The target is a globin domain-containing protein from the diatom Seminavis robusta. Its site is a mostly helical surface, with a hydrophobic center bordered by charged residues and loops.

Target sequence: MDALAFFDGECYFGIVSEVSESWDRVKMIESYDEMFGATLFKCMYDIAPDAWTPFAFTADDVEQKNEKFMVFAKRFVRMLDLAVHMLGPDMDIVAEEMMDLGPAHARYGVTARHFELMGQALGHTLEKVLSSRDCTPSTKHSWEKIFSFMSAYMLEGAKSV

Starting binder, a 63-residue minibinder: MNKYERLVVRLYLKLLLRYLQRRQENGEDTEEVRKEVEIYYELVKEDEEDEDVLEEYEEVMSQ

Predicted starting complex, target first:
């Protein structure tokens, strides 16, 4: 899948710029990786408590911010941070690496629905951690497009299983 | 480390290695990225499920 074709006439540069700018606002928050990670996974479990049953962390682990869960959540956010950083000049690299790990995600039972739920949770998290000035409907749309881009490549890789 | 944490760690390491290569090609500072690579390599080196990640690590870090 051609990365530019995924955006289907939308301004790719504008989308990436808006994601990057809003993400910079998130990173200004003290311990942003812990805060964003805990908030994101809490939102995921609140939206669909039963969707995550086969995963290693329970809703209680997330709610209580158990130590092993928090290590995982921070690592997820640090990975997201790098991916966002690479979207401008290195979007094709991000797409390639997402595709490479698609089969492993499929083997562990991760589905298109899980990515959809995570995308919704991401939007809710941004609304919770940013002011309405820094998280507009345009902001959320741009993040939805970027997350859909990354998850589409991962799902494409999963088809080779 | 649980299986989802392993996926995140390996994806992050793969991205870090590609990013390090790009910074090397551009003549940019690599010190902080190299430190992060070492941290995450230590987490995955005992699990050889994805040998190409380990091979890429050796190749990139020798430069």
């Amino acid at each position: 899948m051609d990365a530019l074709a995924f955006f289907d006439g939308e301004c790719y540069f504008g989308i990436v710029s808006e994601v990057s700018e809003s993400w910079d606002r998130v990173k200004m928050i003290e311990s942003y990786d812990e805060m964003f990670g805990a908030t994101l996974f809490k939102c995921m479990y609140d939206i669909a408590p039963d969707a995550w049953t086969p995963f290693a962390f329970t809703a209680d682990d997330v709610e209580q911010k158990n130590e092993k869960f928090m290590v995982f959540a921070k690592r997820f956010v640090r990975m997201l941070d790098l991916a966002v950083h690479m979207l401008g000049p290195d979007m094709d690299i991000v797409a390639e690496e997402m595709m490479d790990l698609g089969p492993a995600h499929a083997r562990y039972g991760v589905t298109a629905r899980h990515f959809e739920l995570m995308g919704q949770a991401l939007g809710h998290t941004l609304e919770k951690v940013l002011s309405s000035r820094d998280c507009t409907p345009s902001t959320k749309h741009s993040w939805e497009k970027i997350f859909s881009f990354m998850s589409a490549y991962m799902l494409e890789g999963a088809k080779s299983v | 480390m649980n299986k989802y944490e392993r996926l995140v760690v390996r994806l992050y390491l793969k991205l870090l290695l590609r990013y390090l290569q790009r910074r090397q090609e551009n003549g940019e500072d690599t010190e902080e990225v190299r430190k992060e690579v070492e941290i995450y390599y230590e987490l995955v080196k005992e699990d050889e499920e994805d040998e190409d990640v380990l091979e890429e690590y050796e190749e990139v870090m020798s430069q």

The binder's first helix lies along target F72, M79, L82 and L101. All structures and binding outcomes here are computed, not measured.

## Step 1

The edits are L7V+R18E+R22G+L43A. Binder L7 rests on target A104, H105 and Y108, and L43 grazes target R75. Binder R18 forms salt bridges with target E96 and E97, and R22 with target D90. Relative to the start, the variant is predicted to bind far worse. No reliable pose emerges. Removing both arginines and placing a glutamate beside an acidic patch may be responsible.

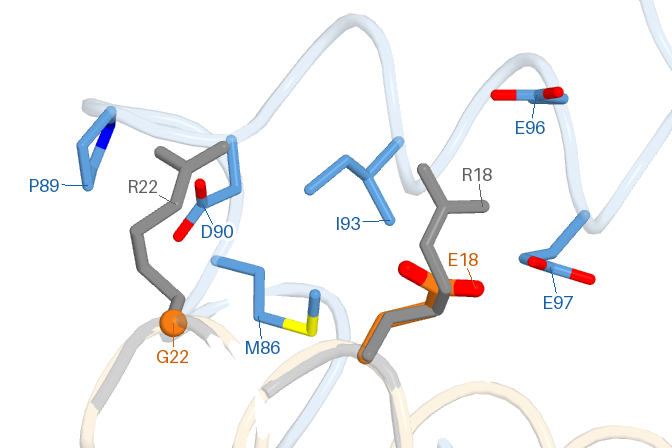
R18E+R22G overlaid on the earlier pose near target D90, E96 and E97, with old side chains gray, new ones orange and target residues blue. Throughout, dashed lines are the polar contacts of just the one model drawn; a bond that most other predictions lack is treated as absent in the text.

## Step 2

In R6K+V8P+V9L+L43H, the main contact residue edited is V8, which sits against target F72, R75 and F76. The others only brush target Y108 or R75. The predicted association is much weaker than at the start. Binder P8 keeps only target F72, although L9 now leans on target R75. Proline lacks a backbone NH and plausibly distorts the binding helix.

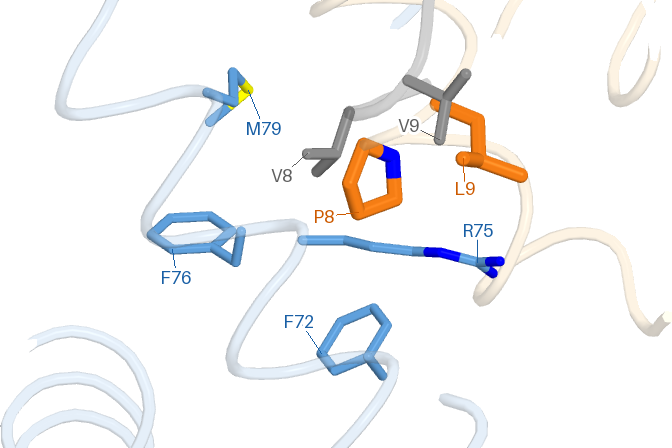
V8P+V9L beside target F72, R75 and F76.

## Step 3

Next is R10K+L11F+L15A+E49F. Binder L11 touches target M79, E97, M98 and L101, and L15 touches target L82, M86, V94 and E97. Binder E49 pairs with target R107, while R10 has little contact. Predicted affinity stands far below that of the start, and the placement is uncertain. Enlarging one central leucine while shortening the other may spoil the fit.

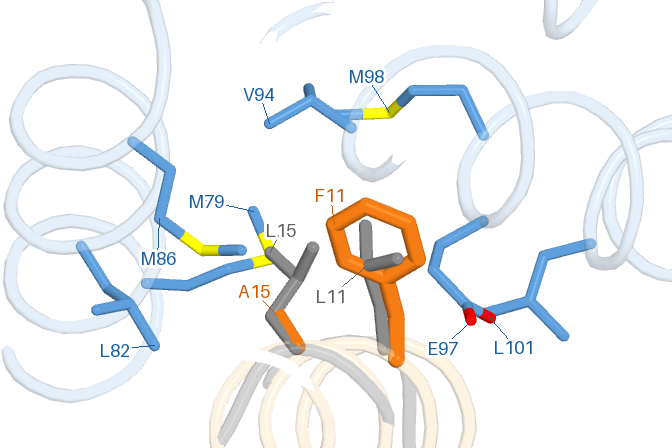
L11F+L15A overlaid on the earlier pose, with target M79, L82, M86 and L101.

## Step 4

L11E+L16E+L43Y+D50N replaces central L11, L16 on target L82, L43 near target R75, and D50, which has no lasting contact. Modelled affinity falls sharply. Binder Y43 gains a hydrogen bond to target R75, but E11 touches only target L101 and H105, and binder K14 loses its salt bridge to target E97. Charge on a hydrophobic surface is the likely cost.

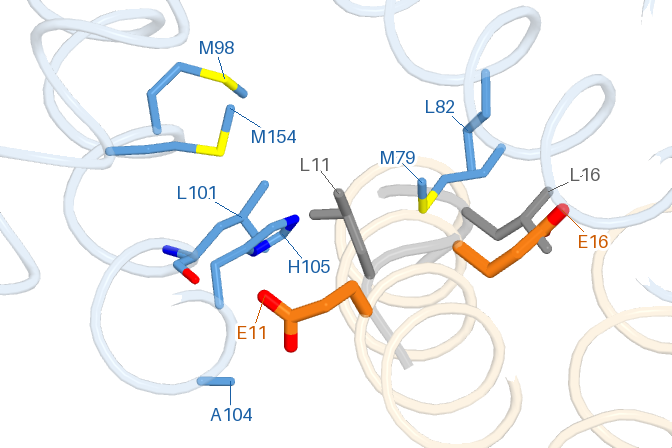
L11E+L16E near target M79, L82, L101 and H105.

## Step 5

Y12F removes the hydroxyl from a ring lying against target R78, M79 and L82. The edit is predicted to disfavor binding. The ring keeps its neighbors, and binder V8 loses contact with target R75. The hydroxyl may suit this partly polar edge, but the contacts offer no clear explanation.

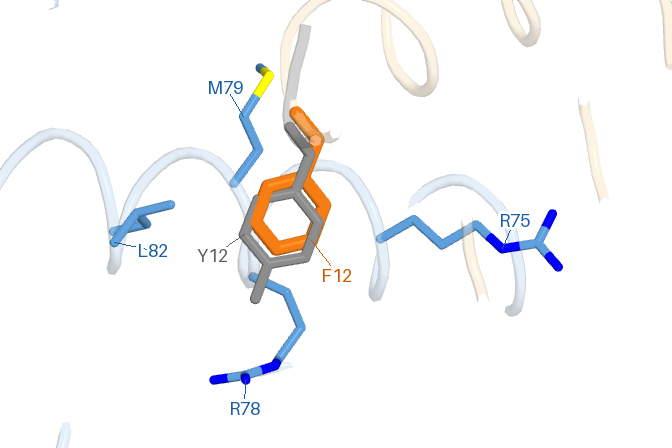
Y12F beside target R78, M79 and L82.

## Step 6

Y4A shortens a residue that touches target F55, Y108 and V110 and hydrogen-bonds to the backbone of target Y108. Relative to the start, the variant is predicted to bind better. Binder A4 meets target A56 and F72 and makes a backbone-to-backbone hydrogen bond with target F55. The small side chain seems to let the helix settle against this loop. Y4A is carried forward as the best design so far.

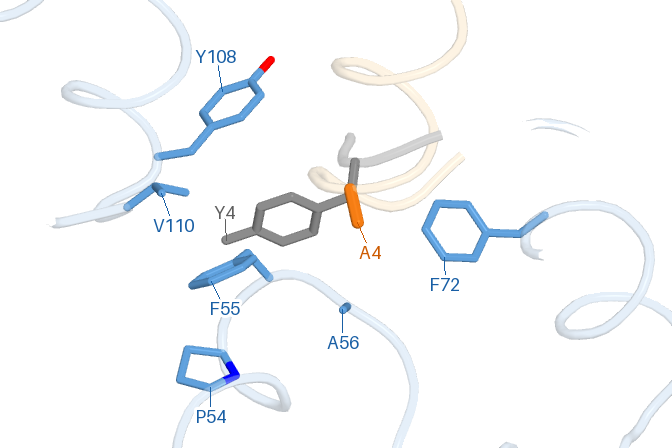
Y4A among target F55, A56, F72 and Y108.

## Step 7

The edits are E5Q+K14F+Y19L+R22E. Binder E5 pairs with target K68, K14 with target E97 and D100, and R22 with target D90. Binder Y19 lies on target L82, H85 and M86, hydrogen-bonding to the histidine. Predicted binding is much weaker than in the best design so far. Those salt bridges vanish, and binder L19 retains only target L82. Lost charge pairing and lost ring contacts could both matter.

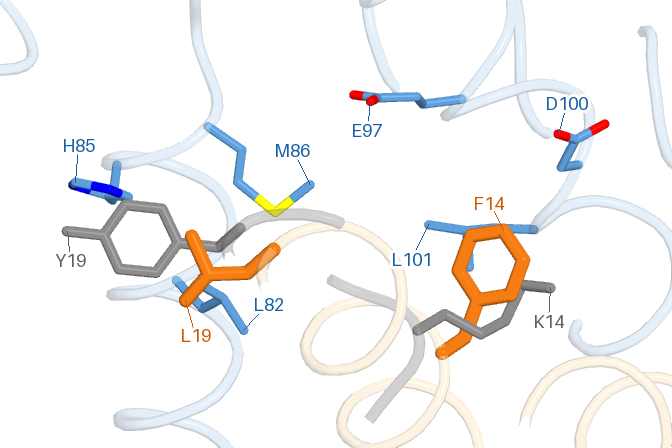
K14F+Y19L with target L82, H85, E97 and D100.

## Step 8

In R6K+K14R+E36V+E56M, binder R6 skims target Y108, K14 pairs with target E97 and D100, and E36 pairs with target R78. Binder E56, on the third helix, sits near the like-charged target E97. Predicted affinity stands above that of the best design so far. Binder R14 keeps the lysine's salt bridges, V36 gives up its contact, and M56 removes a likely repulsion. Charge matching around target E97 may improve, though no edit is isolated. All four are carried forward.

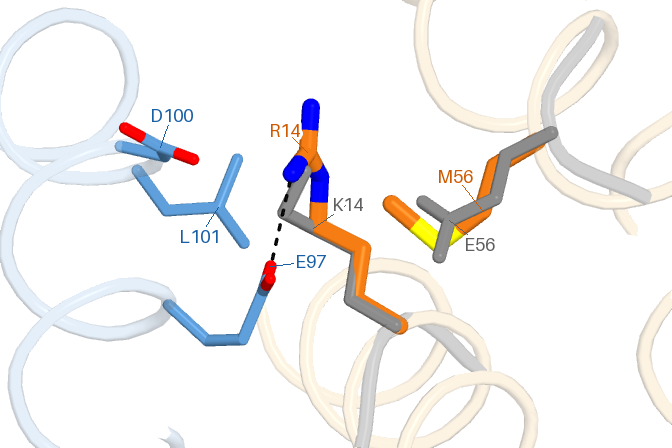
K14R+E56M near target E97, D100 and L101.

## Step 9

N2M+K3Y+L7I+Y40E changes N2 on target F57, K3 on target F55 and Y108, L7 on target A104, H105 and Y108, and Y40 on target R75. Computed affinity falls. Binder I7 keeps the leucine's partners and E40 pairs with target R75, but M2 and Y3 make little contact. Binder A4 loses its backbone hydrogen bond, so a looser N-terminus may be the cause.

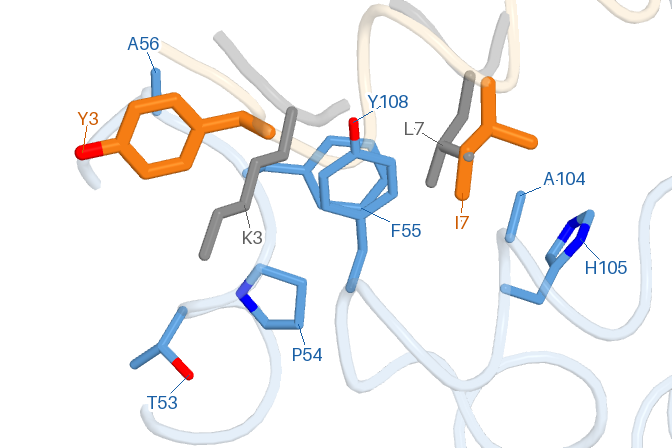
L7I+K3Y near target F55, H105 and Y108.

## Step 10

E46D shortens a loop residue with no persistent target contact. It is predicted to be roughly binding-neutral and is not kept. Binder D46 also stays clear. The hydrogen bond to the backbone of target F55 shifts from binder A4 to N2, suggesting some freedom at that end.

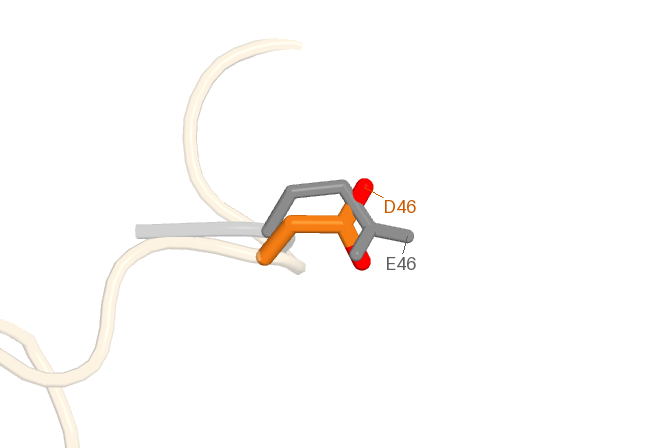
E46D, with no target residue close enough to draw.

## Step 11

In L7M+R10Q+R22S+Y40F, binder L7 rests on target A104, H105 and Y108, and R10 touches target L101 near the like-charged target R107. Binder R22 pairs with target D90, and Y40 touches target R75. The variant is expected to bind far worse than the best design so far. Binder M7 trades target A104 for V110, and Q10 hydrogen-bonds to target Y108. Binder S22 and F40 lose their partners, which may outweigh that gain.

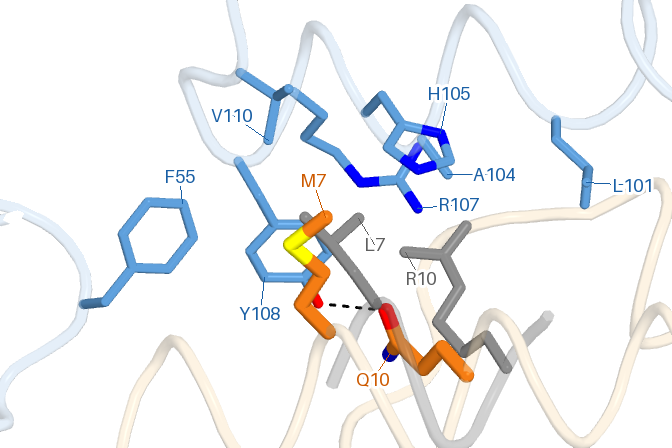
L7M+R10Q beside target A104, H105, R107 and Y108.

## Step 12

E48P alters a loop residue that does not regularly touch the target. The predicted association is about as strong as in the best design so far, which stays unchanged. Contacts hold, presumably because a loop outside the interface can accommodate proline.

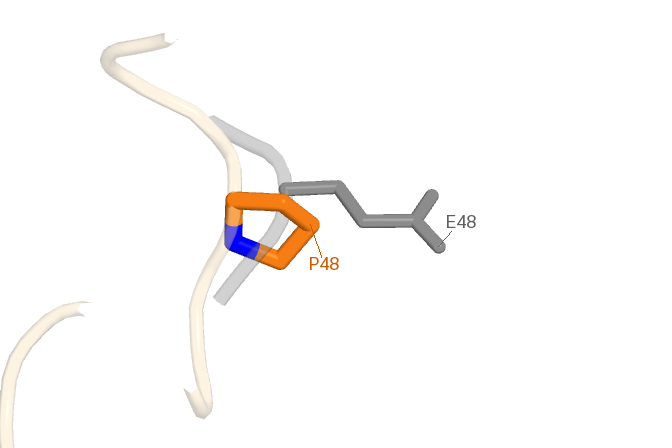
E48P, with no target residue near enough to show.

## Step 13

L54H changes a third-helix residue without a stable target partner. Predicted affinity stands about level with the best design so far, and the edit is not kept. Binder H54 stays off the target, which probably explains the tolerance, though binder L15 regains target V94.

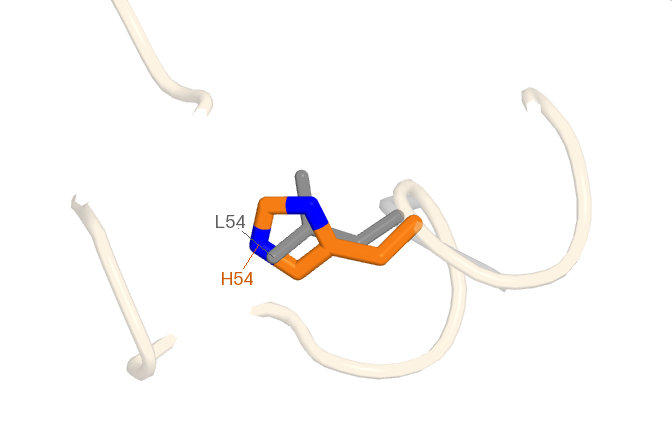
L54H, with no target residue within drawing range.

## Step 14

L15V+Y19Q+Y40D+L43Q edits L15 on target L82, M86 and E97, Y19 on target L82, H85 and M86, and Y40 and L43 by target R75. Modelled affinity drops steeply. Binder V15 exchanges target E97 for L101 and D40 pairs with target R75, but Q19 only grazes target L82. Losing the ring's coverage is one plausible cost.

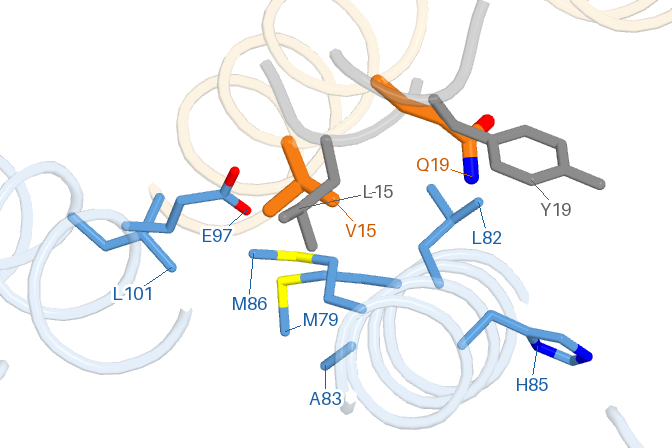
L15V+Y19Q near target L82, H85 and M86.

## Step 15

With K3F+E5M+L11R+R22Y, the residues replaced are K3 on target F55 and Y108, central L11, and the charged partners of target K68 and D90. The set is predicted to strongly disfavor binding, and no dependable complex forms. An arginine among target M79, M98 and L101 is likely hard to accommodate, and the edits also remove salt bridges.

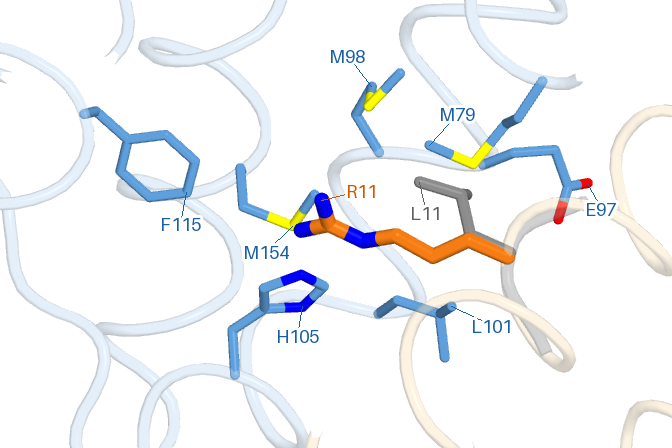
L11R overlaid on the earlier pose among target M79, M98 and L101.

## Step 16

In E5Y+Y19F+Y40R+L43F, binder E5 pairs with target K68, Y19 hydrogen-bonds to target H85, and Y40 and L43 adjoin target R75. The variant is predicted to bind far worse than the best design so far. Binder Y5 swaps its salt bridge for a hydrogen bond to target R75, and F19 loses its hydrogen bond. Binder R40 approaches target R75 and R78, probably adding repulsion.

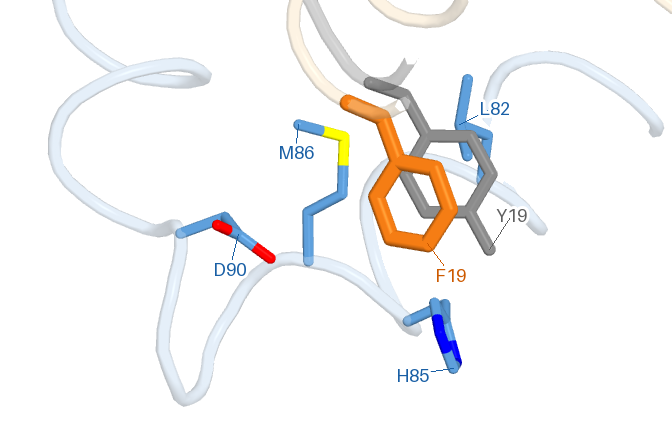
Y19F beside target L82, H85 and M86.

## Step 17

K3V+L15Y+R18K+Y19V replaces K3 on target F55 and Y108, L15 and Y19 around target L82 and M86, and R18 on target I93, E96 and E97. Predicted binding is much weaker than in the best design so far. The pose changes: binder Y15 hydrogen-bonds to the backbone of target M86, V19 moves to target D90, K18 loses target E96, and V3 disengages. Tyrosine may be too large for the leucine's place.

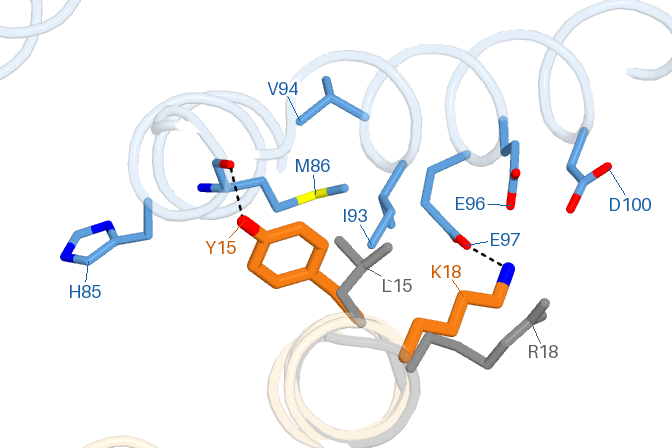
L15Y+R18K near target M86, I93 and E97, with the old binder overlaid on the new pose.

## Step 18

E5R+R10N+R14H+R18T changes the partner of target K68, R10 on target L101, and the arginines pairing with target E96, E97 and D100. Predicted affinity stands far below that of the best design so far, with no trustworthy pose. The acidic patch probably loses its counter-charges, while binder R5 may repel target K68.

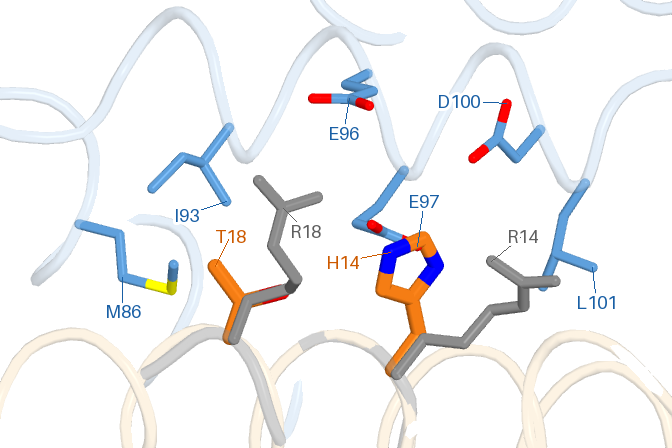
R14H+R18T overlaid on the earlier pose near target E96, E97 and D100.

## The resulting design

The best design overall comes from step 8 and carries Y4A+R6K+K14R+E36V+E56M. It is predicted to bind far better than the start, with a confidently modelled interface.

Final sequence: MNKAEKLVVRLYLRLLLRYLQRRQENGEDTEEVRKVVEIYYELVKEDEEDEDVLEMYEEVMSQ

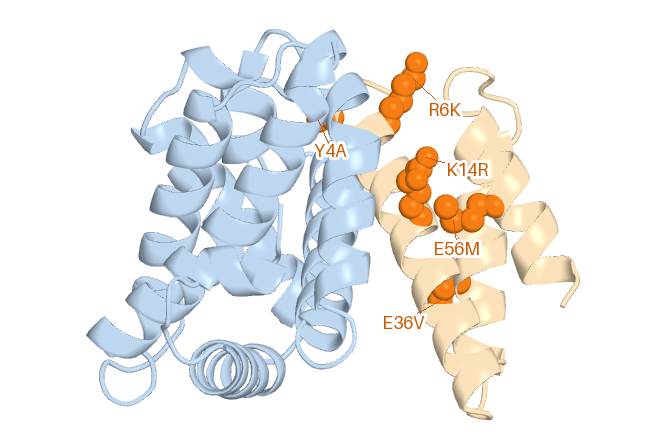
The whole final complex, with the target pale blue, the binder pale orange and side chains that differ from the start as orange spheres.

## What the target wants

The predictions favor an unbroken first helix with aliphatic binder residues L7, V8, L11 and L15 along the target's hydrophobic center. They favor alanine over tyrosine at binder position 4, beside the target F55 loop, and tyrosine over phenylalanine at position 12. Single edits support both preferences.

The other interface preferences are inferred from combined edits. Binder positions 14, 18 and 22 appear to need positive side chains facing target D90, E96, E97 and D100. Glutamate at binder position 5 suits target K68, and tyrosine at position 19 suits target H85.

The predictions argue against proline in the binding helix, charge at binder position 11, resizing the central leucines, and like charges near target E97 or R75. Binder positions 46, 48 and 54, away from the interface, tolerate the edits tried with little predicted effect.